# A nanobody against a MarR-type protein, side chain by side chain

We begin with a 118-residue nanobody that sits against helices and loops of its target, an HTH MarR-type domain-containing protein from Actinomycetes.

Here is the target: MSSSDSGRSPARWTFLTNHARVLLMVARDPQVRLRDVAAGIGITERAAQAIVSDLEEAGYLTRTRVGRRNRYSVDPTRRFRHPAEAGVRIESLLDIFTHREDTTSADPGRAQRERPERA

And the starting nanobody: EVQLVESGGGLVQPGGSLTLSCAASGSISHIFSMAWYRQAPGKKRELVAGIKKLGSINYMDSVKGRFTISRDNAKNSVYLQMNSLRAEDTAVYYCAARTFDHLGKLYWGQGTLVTVSS

The two are predicted to dock like this:
Amino acid sequence: MSSSDSGRSPARWTFLTNHARVLLMVARDPQVRLRDVAAGIGITERAAQAIVSDLEEAGYLTRTRVGRRNRYSVDPTRRFRHPAEAGVRIESLLDIFTHREDTTSADPGRAQRERPERA
Amino acid sequence: EVQLVESGGGLVQPGGSLTLSCAASGSISHIFSMAWYRQAPGKKRELVAGIKKLGSINYMDSVKGRFTISRDNAKNSVYLQMNSLRAEDTAVYYCAARTFDHLGKLYWGQGTLVTVSS
Repeated sequence: MSSSDSGRSPARWTFLTNHARVLLMVARDPQVRLRDVAAGIGITERAAQAIVSDLEEAGYLTRTRVGRRNRYSVDPTRRFRHPAEAGVRIESLLDIFTHREDTTSADPGRAQRERPERA
Repeated sequence: EVQLVESGGGLVQPGGSLTLSCAASGSISHIFSMAWYRQAPGKKRELVAGIKKLGSINYMDSVKGRFTISRDNAKNSVYLQMNSLRAEDTAVYYCAARTFDHLGKLYWGQGTLVTVSS
């Protein structure tokens, strides 16, 4: 067994899986580095890579090479895979976790000064 | 890429009405949300009203009951009906959009000036 899970039972559960968290992060930034995804979620890069492969195999995302980086493309029309939610498209997941517009310093006549936030 | 073109700005008296329009073109099948922002001279840009593809709508408090946002999916357009206009509504109004392919990025139009003055 991997020691990354510590062997201690978690005291609490969470509503989202790490698959959902990875999907949300690549939707927000299509050229995000997997090391930054892993750091943001608190998992290993190997685990993040495995999750990306799972999502790609299931058709939720594709990855392409753009220069020296991967670029991810999420398909929002794919449905949730568990039968309990299969009537719902994953765009609803993206909708819930994409915040309202909050670019109070943004000005179209000036270059964007806002730096991307880590997810 | 999404391009946004606003129209409908102008000079209007207090208590008057205007309708702003924003037509989207380009990669429009991926639009997640559209919104109206405004910026008065010397002030920060602020969200006026937003509408998500899945239908949720929000307004800033000072425009509730006076402004109505709507979307025509067939024309890929969003509208802002502005009624009971006040001098404090004077600003450049900007259309903005987010797309599913880069939810962390906003696309902006060039803006349309609304002046409310007697």

Every structure and outcome here comes from computation, with nothing measured in an assay. Numbering runs sequentially along each chain, without an antibody scheme.

The nanobody's CDR3 spans target A27, P30, P76 and L94. CDR1 and CDR2 meet the acidic stretch holding target E91, D95 and E101, while the framework rests against target E101 and P108. Each mutant is made from the best design so far, which we call the parent.

## K52N and F100L

The K52N/F100L form is predicted to grip the target far less tightly. In CDR2, K52 forms a salt bridge with target D95; in CDR3, F100 lies against target P76, E91 and L94. The mutant has no reliable pose, and losing either the charge or the ring could be responsible. We keep the parent.

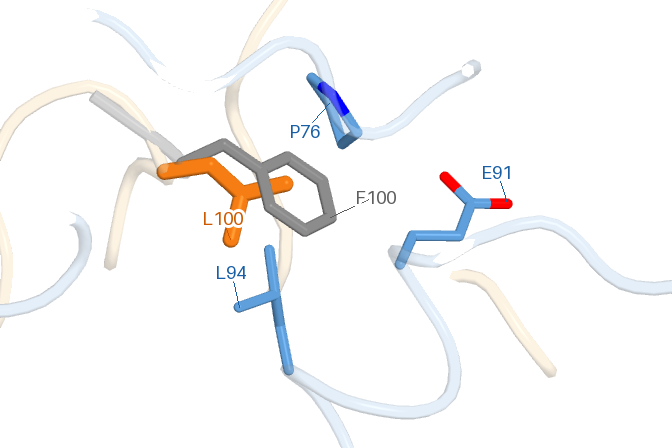
F100L is overlaid on the parent's pose, with the old side chain gray, the new one orange, and target P76, E91 and L94 blue. Each close-up shows one of several predicted models, with close polar atoms joined by dashes; the text follows the consensus of the predictions, so the two can differ.

## K53G and L103Q

Predicted binding under K53G and L103Q is severely impaired, so neither stays. CDR2's K53 pairs with target E91, and CDR3's L103 nestles among target A27, L94 and T98. Glycine deletes a charge while glutamine makes a greasy contact polar; we cannot separate their costs.

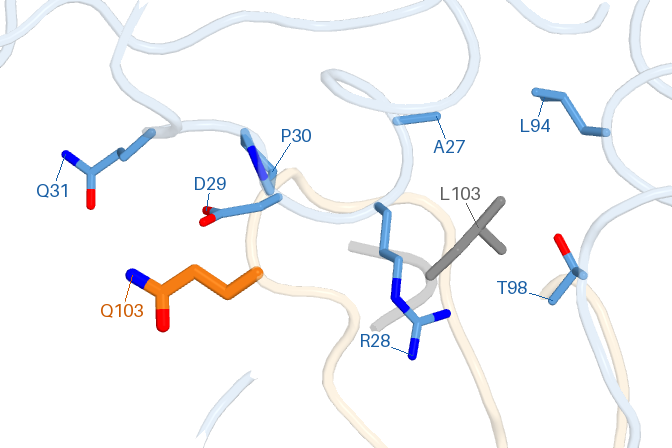
L103Q is overlaid on the parent's pose near target A27, L94 and T98.

## F32Y and R98T

F32Y with R98T appears, in the model, to impair binding greatly. CDR1's F32 leans on target D95 and T98, and CDR3's R98 makes a salt bridge with target E101. Threonine cannot supply that charge, though tyrosine's added hydroxyl may also matter. Both are dropped.

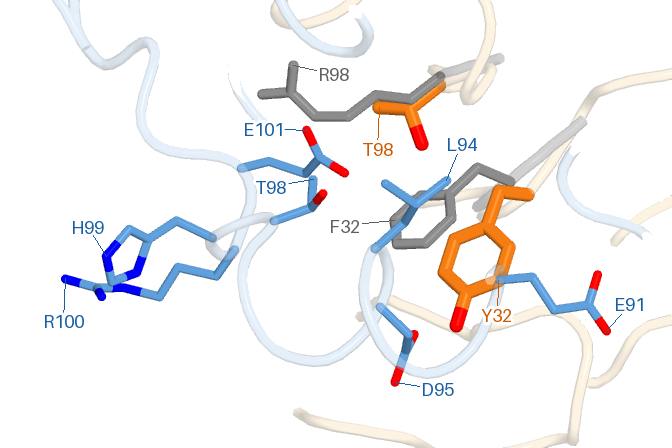
F32Y and R98T are overlaid on the parent's pose near target D95, T98 and E101.

## F100V and L103Y

Following F100V and L103Y, the nanobody is expected to bind much more weakly. Both original side chains touch target L94. Shrinking one and enlarging the other plausibly spoils the fit around it, and the parent stands.

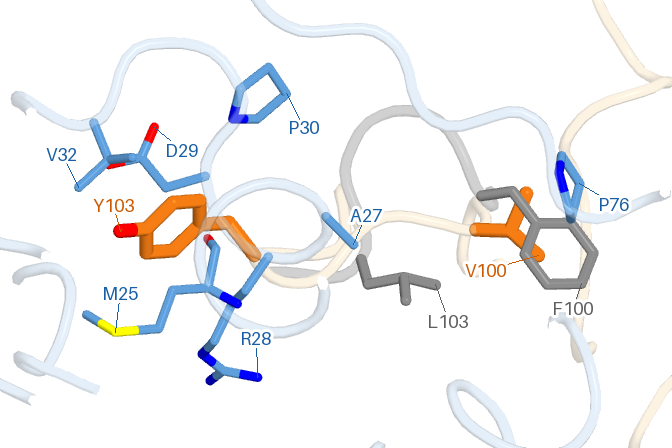
F100V and L103Y are overlaid on the parent's pose near target A27, P30 and P76.

## H102D and G104D

Mutant H102D/G104D is computed to be affinity-lowering. In the parent's CDR3, H102 rests on target P30, and G104 hydrogen-bonds to target R28, backbone to backbone. Carboxylates may be costly to shield from water here, but without a dependable pose that is conjecture. We keep neither.

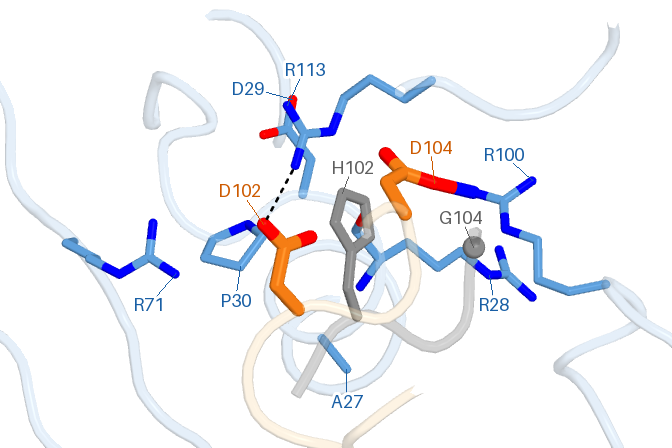
H102D and G104D appear with target A27, R28, D29 and P30.

## F32Y and L103T

The F32Y/L103T form is modelled as gripping far less tightly and is set aside. The binder's F32 and L103 both touch target T98. Each replacement adds polarity there, and threonine also has less reach than leucine, so either could disturb the packing.

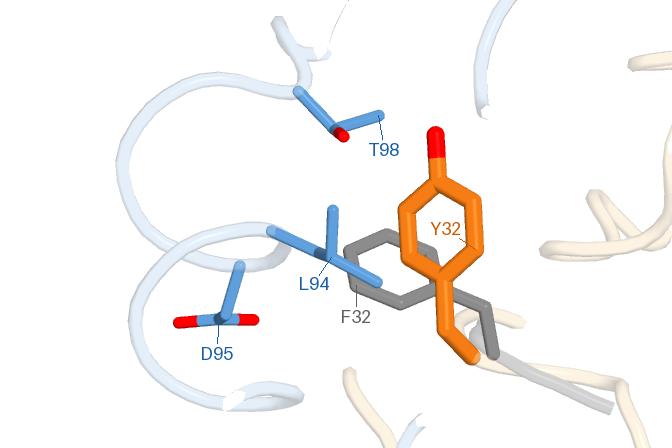
F32Y is overlaid on the parent's pose near target L94, D95 and T98.

## G104K

Computed binding under G104K is impaired, so glycine stays. Its backbone bond to target R28 means that lysine would bring a long, positive side chain near an arginine. Repulsion is plausible, though the mutant's placement is uncertain.

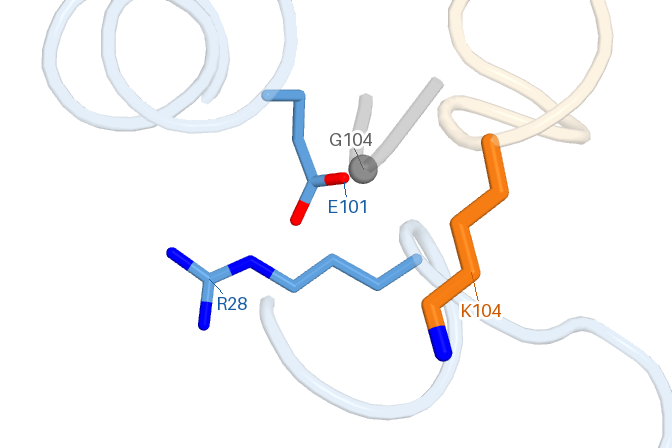
G104K appears with target R28 and E101.

## L106I

L106I appears to impair predicted binding, and we retain leucine. This CDR3 residue only grazes target E101, so its contacts do not explain the loss.

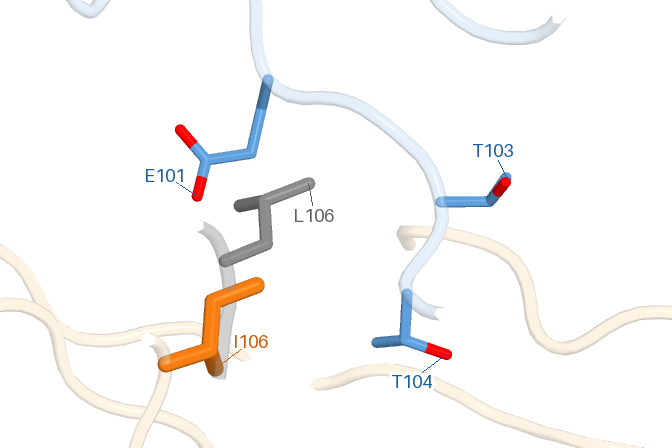
L106I appears with target E101, T103 and T104.

## R98K and D101N

Following R98K and D101N, the nanobody is predicted to bind more strongly, and this becomes the parent. K98 gives up arginine's salt bridge to target E101 and merely brushes target T98 and H99. Nearby in CDR3, N101 sheds a negative charge and still only skims the target.

Elsewhere, binder H30 gains contact with target P76, and binder N58 hydrogen-bonds to target R100. The benefit may be indirect, and neither replacement can claim it alone.

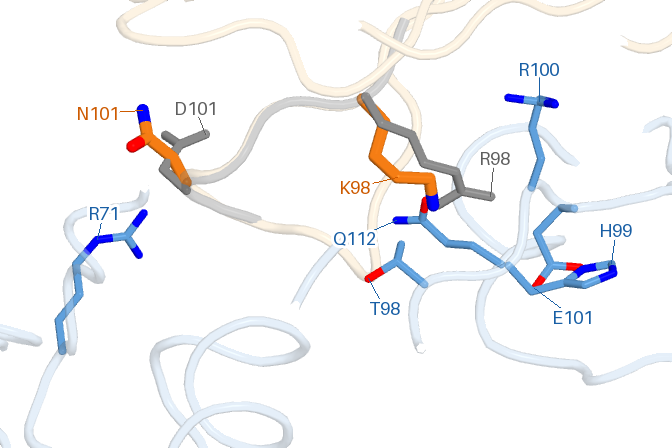
R98K and D101N appear with target R71, T98, H99 and E101.

## K98Y and H102Y

Mutant K98Y/H102Y is predicted to be sharply affinity-lowering and goes no further. The parent's K98 has little contact to lose, but H102 now hydrogen-bonds to the backbone of target R28 while touching P30. Tyrosine may be too bulky at either position.

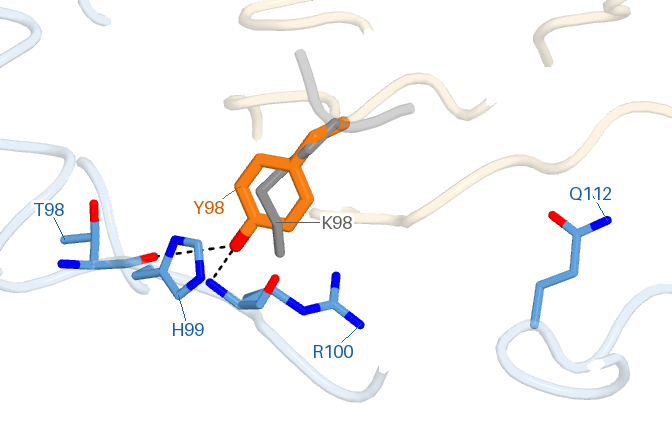
K98Y appears with target T98, H99 and R100.

## G104N

The G104N form is computed to grip more tightly, and we carry it forward. Asparagine keeps glycine's backbone bond to target R28 and adds packing against that residue. A modest, neutral side chain may suit this spot better than the charged ones we have seen.

The pose also shifts. Binder N101 and H102 gain hydrogen bonds to the backbones of target V74 and A27, respectively. In exchange, H102 loses its bond to target R28, N58 its bond to target R100, and L103 its contact with target L94.

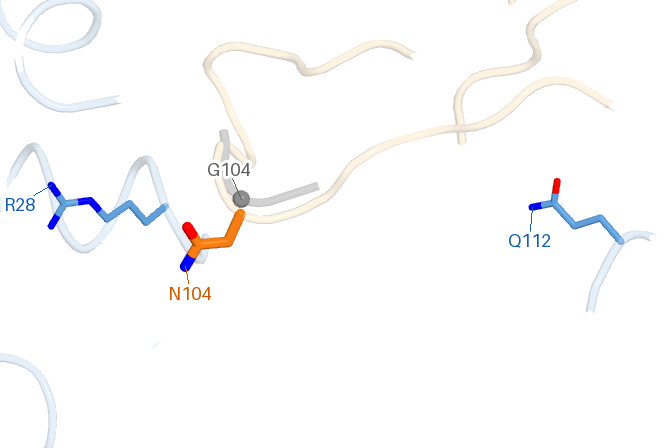
G104N appears with target R28 and Q112.

## S56G and L103M

Modelled binding under S56G and L103M is heavily impaired, so the parent stays. Glycine removes the hydrogen bond from CDR2's S56 to target R100. Methionine keeps leucine's contacts with target A27 and R28 but trades target T98 for L94. As the pose moves, binder F32 also slips off target D95. Either replacement could drive the loss.

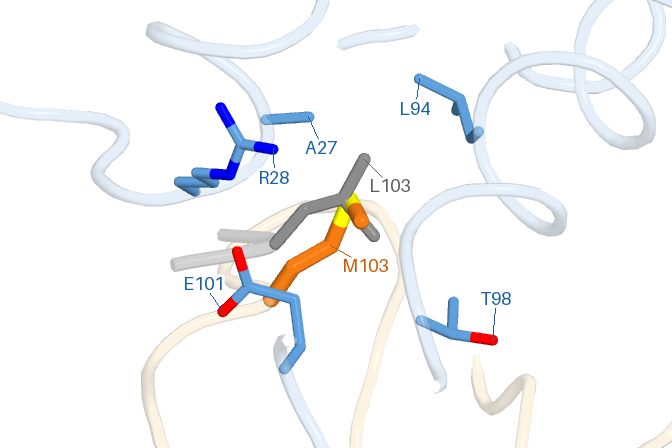
L103M appears with target A27, R28, L94 and T98.

## F32Y

F32Y alone appears to impair predicted binding greatly, and this mutant is dropped. The ring against target D95 and T98 gains only a hydroxyl, yet no trustworthy pose emerges. Perhaps this parent's arrangement cannot accommodate that group.

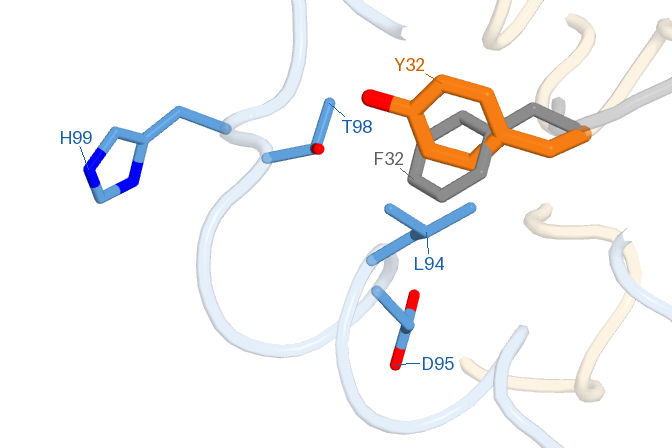
F32Y is overlaid on the parent's pose near target D95, T98 and H99.

## K52S and I57V

Following K52S and I57V, we expect much weaker binding and keep neither. K52 pairs with target D95, hydrogen-bonds to the backbone of target D95 and T98, and lies against target R100, which I57 hardly reaches. Short, neutral serine is the likelier culprit, though this pair cannot prove it.

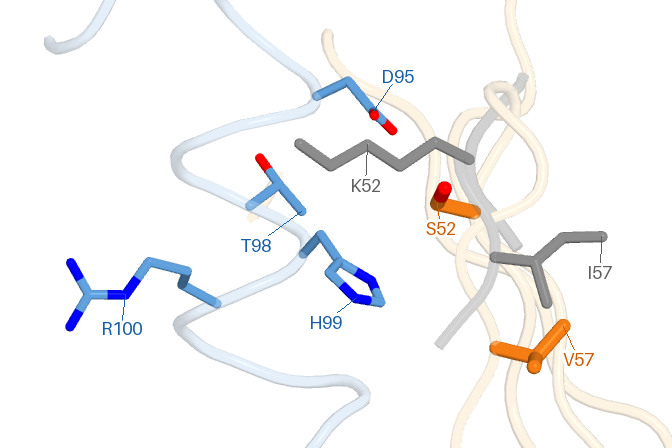
K52S and I57V appear with target D95, T98 and R100.

## F32I

Mutant F32I is modelled as strongly affinity-lowering, leaving the parent unchanged. Isoleucine is still hydrophobic, but its branched shape probably cannot reproduce a flat ring's fit against target D95 and T98.

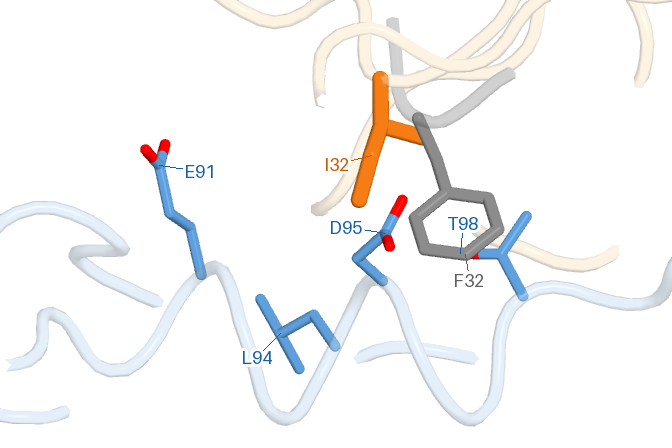
F32I appears with target E91, L94, D95 and T98.

## F32Y and K98R

The F32Y/K98R form is predicted to grip more tightly and becomes the parent. Y32 preserves the ring's packing and adds a hydrogen bond to target D95. The outgoing parent's K98 pairs with target E101; in a shifted pose, R98 instead pairs with target D102 and lies against target R100, despite their like charges.

Notice that this mutant differs from the F32Y single mutant only by K98R. Arginine therefore rescues the tyrosine design, perhaps by favoring a pose in which the hydroxyl finds a partner.

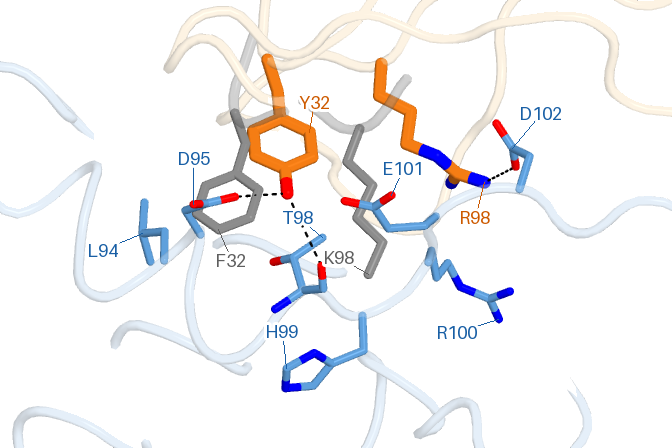
F32Y and K98R appear with target D95, T98, R100 and D102.

## L103K

Predicted binding under L103K is drastically impaired, so leucine remains. L103 sits against target A27 and shares a backbone hydrogen bond with it. Lysine could make that bond in principle, but its charge is probably unwelcome beside this alanine and target R28.

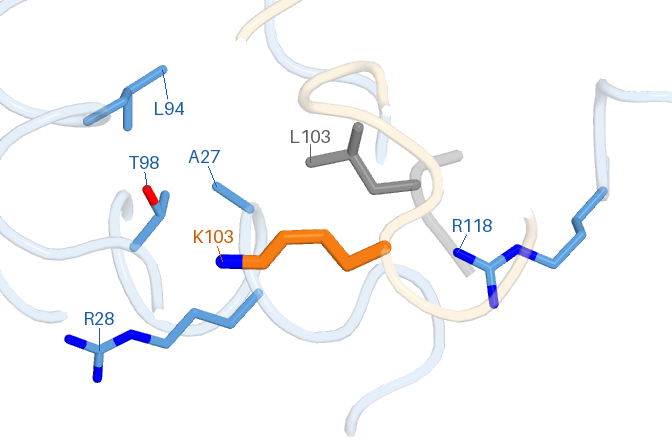
L103K appears with target A27, R28, L94 and T98.

## L54F

L54F appears, by computation, to impair binding severely and is discarded. CDR2's L54 fits against target E91 and D95. A larger, rigid ring may crowd that helix, although we have no reliable pose to check.

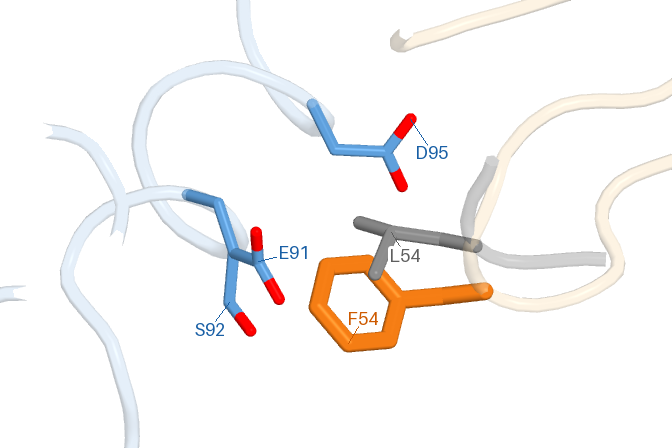
L54F appears with target E91, S92 and D95.

## F32Y, D101N and G104N together

The best design overall carries these replacements, with position 98 back at arginine, and is predicted to bind far better than the start.

Its sequence is: EVQLVESGGGLVQPGGSLTLSCAASGSISHIYSMAWYRQAPGKKRELVAGIKKLGSINYMDSVKGRFTISRDNAKNSVYLQMNSLRAEDTAVYYCAARTFNHLNKLYWGQGTLVTVSS

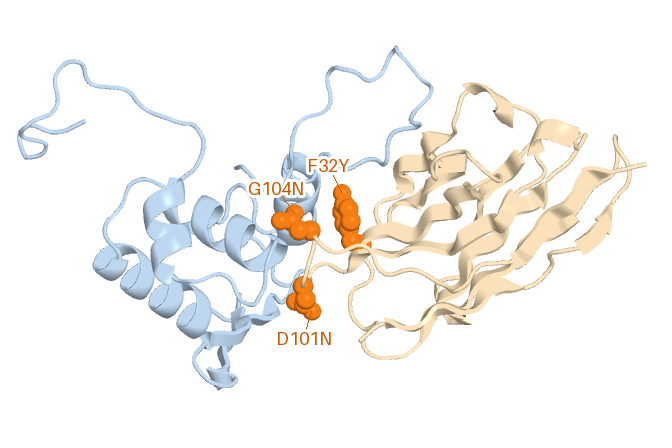
The whole final complex shows the target pale blue, the binder pale orange, and side chains differing from the start as orange spheres.

So what does this target want? Along its acidic helix, the predictions favor binder lysines at 52 and 53, paired with target D95 and E91, and leucine at 54. They favor an aromatic ring at binder position 32, with tyrosine succeeding only in the design that also has R98, N101 and N104.

In CDR3, they favor R98 reaching target D102, F100 against target P76 and L94, and N101 bonding to the backbone of target V74. Binder H102, L103 and N104 hold the backbone of target A27 and R28. Support for several of these preferences comes only from paired replacements.

The predictions argue against stripping the CDR2 charges, losing the ring at 32, enlarging 54, exchanging leucine at 103 or 106, or putting charge at the binder's 102–104 tip.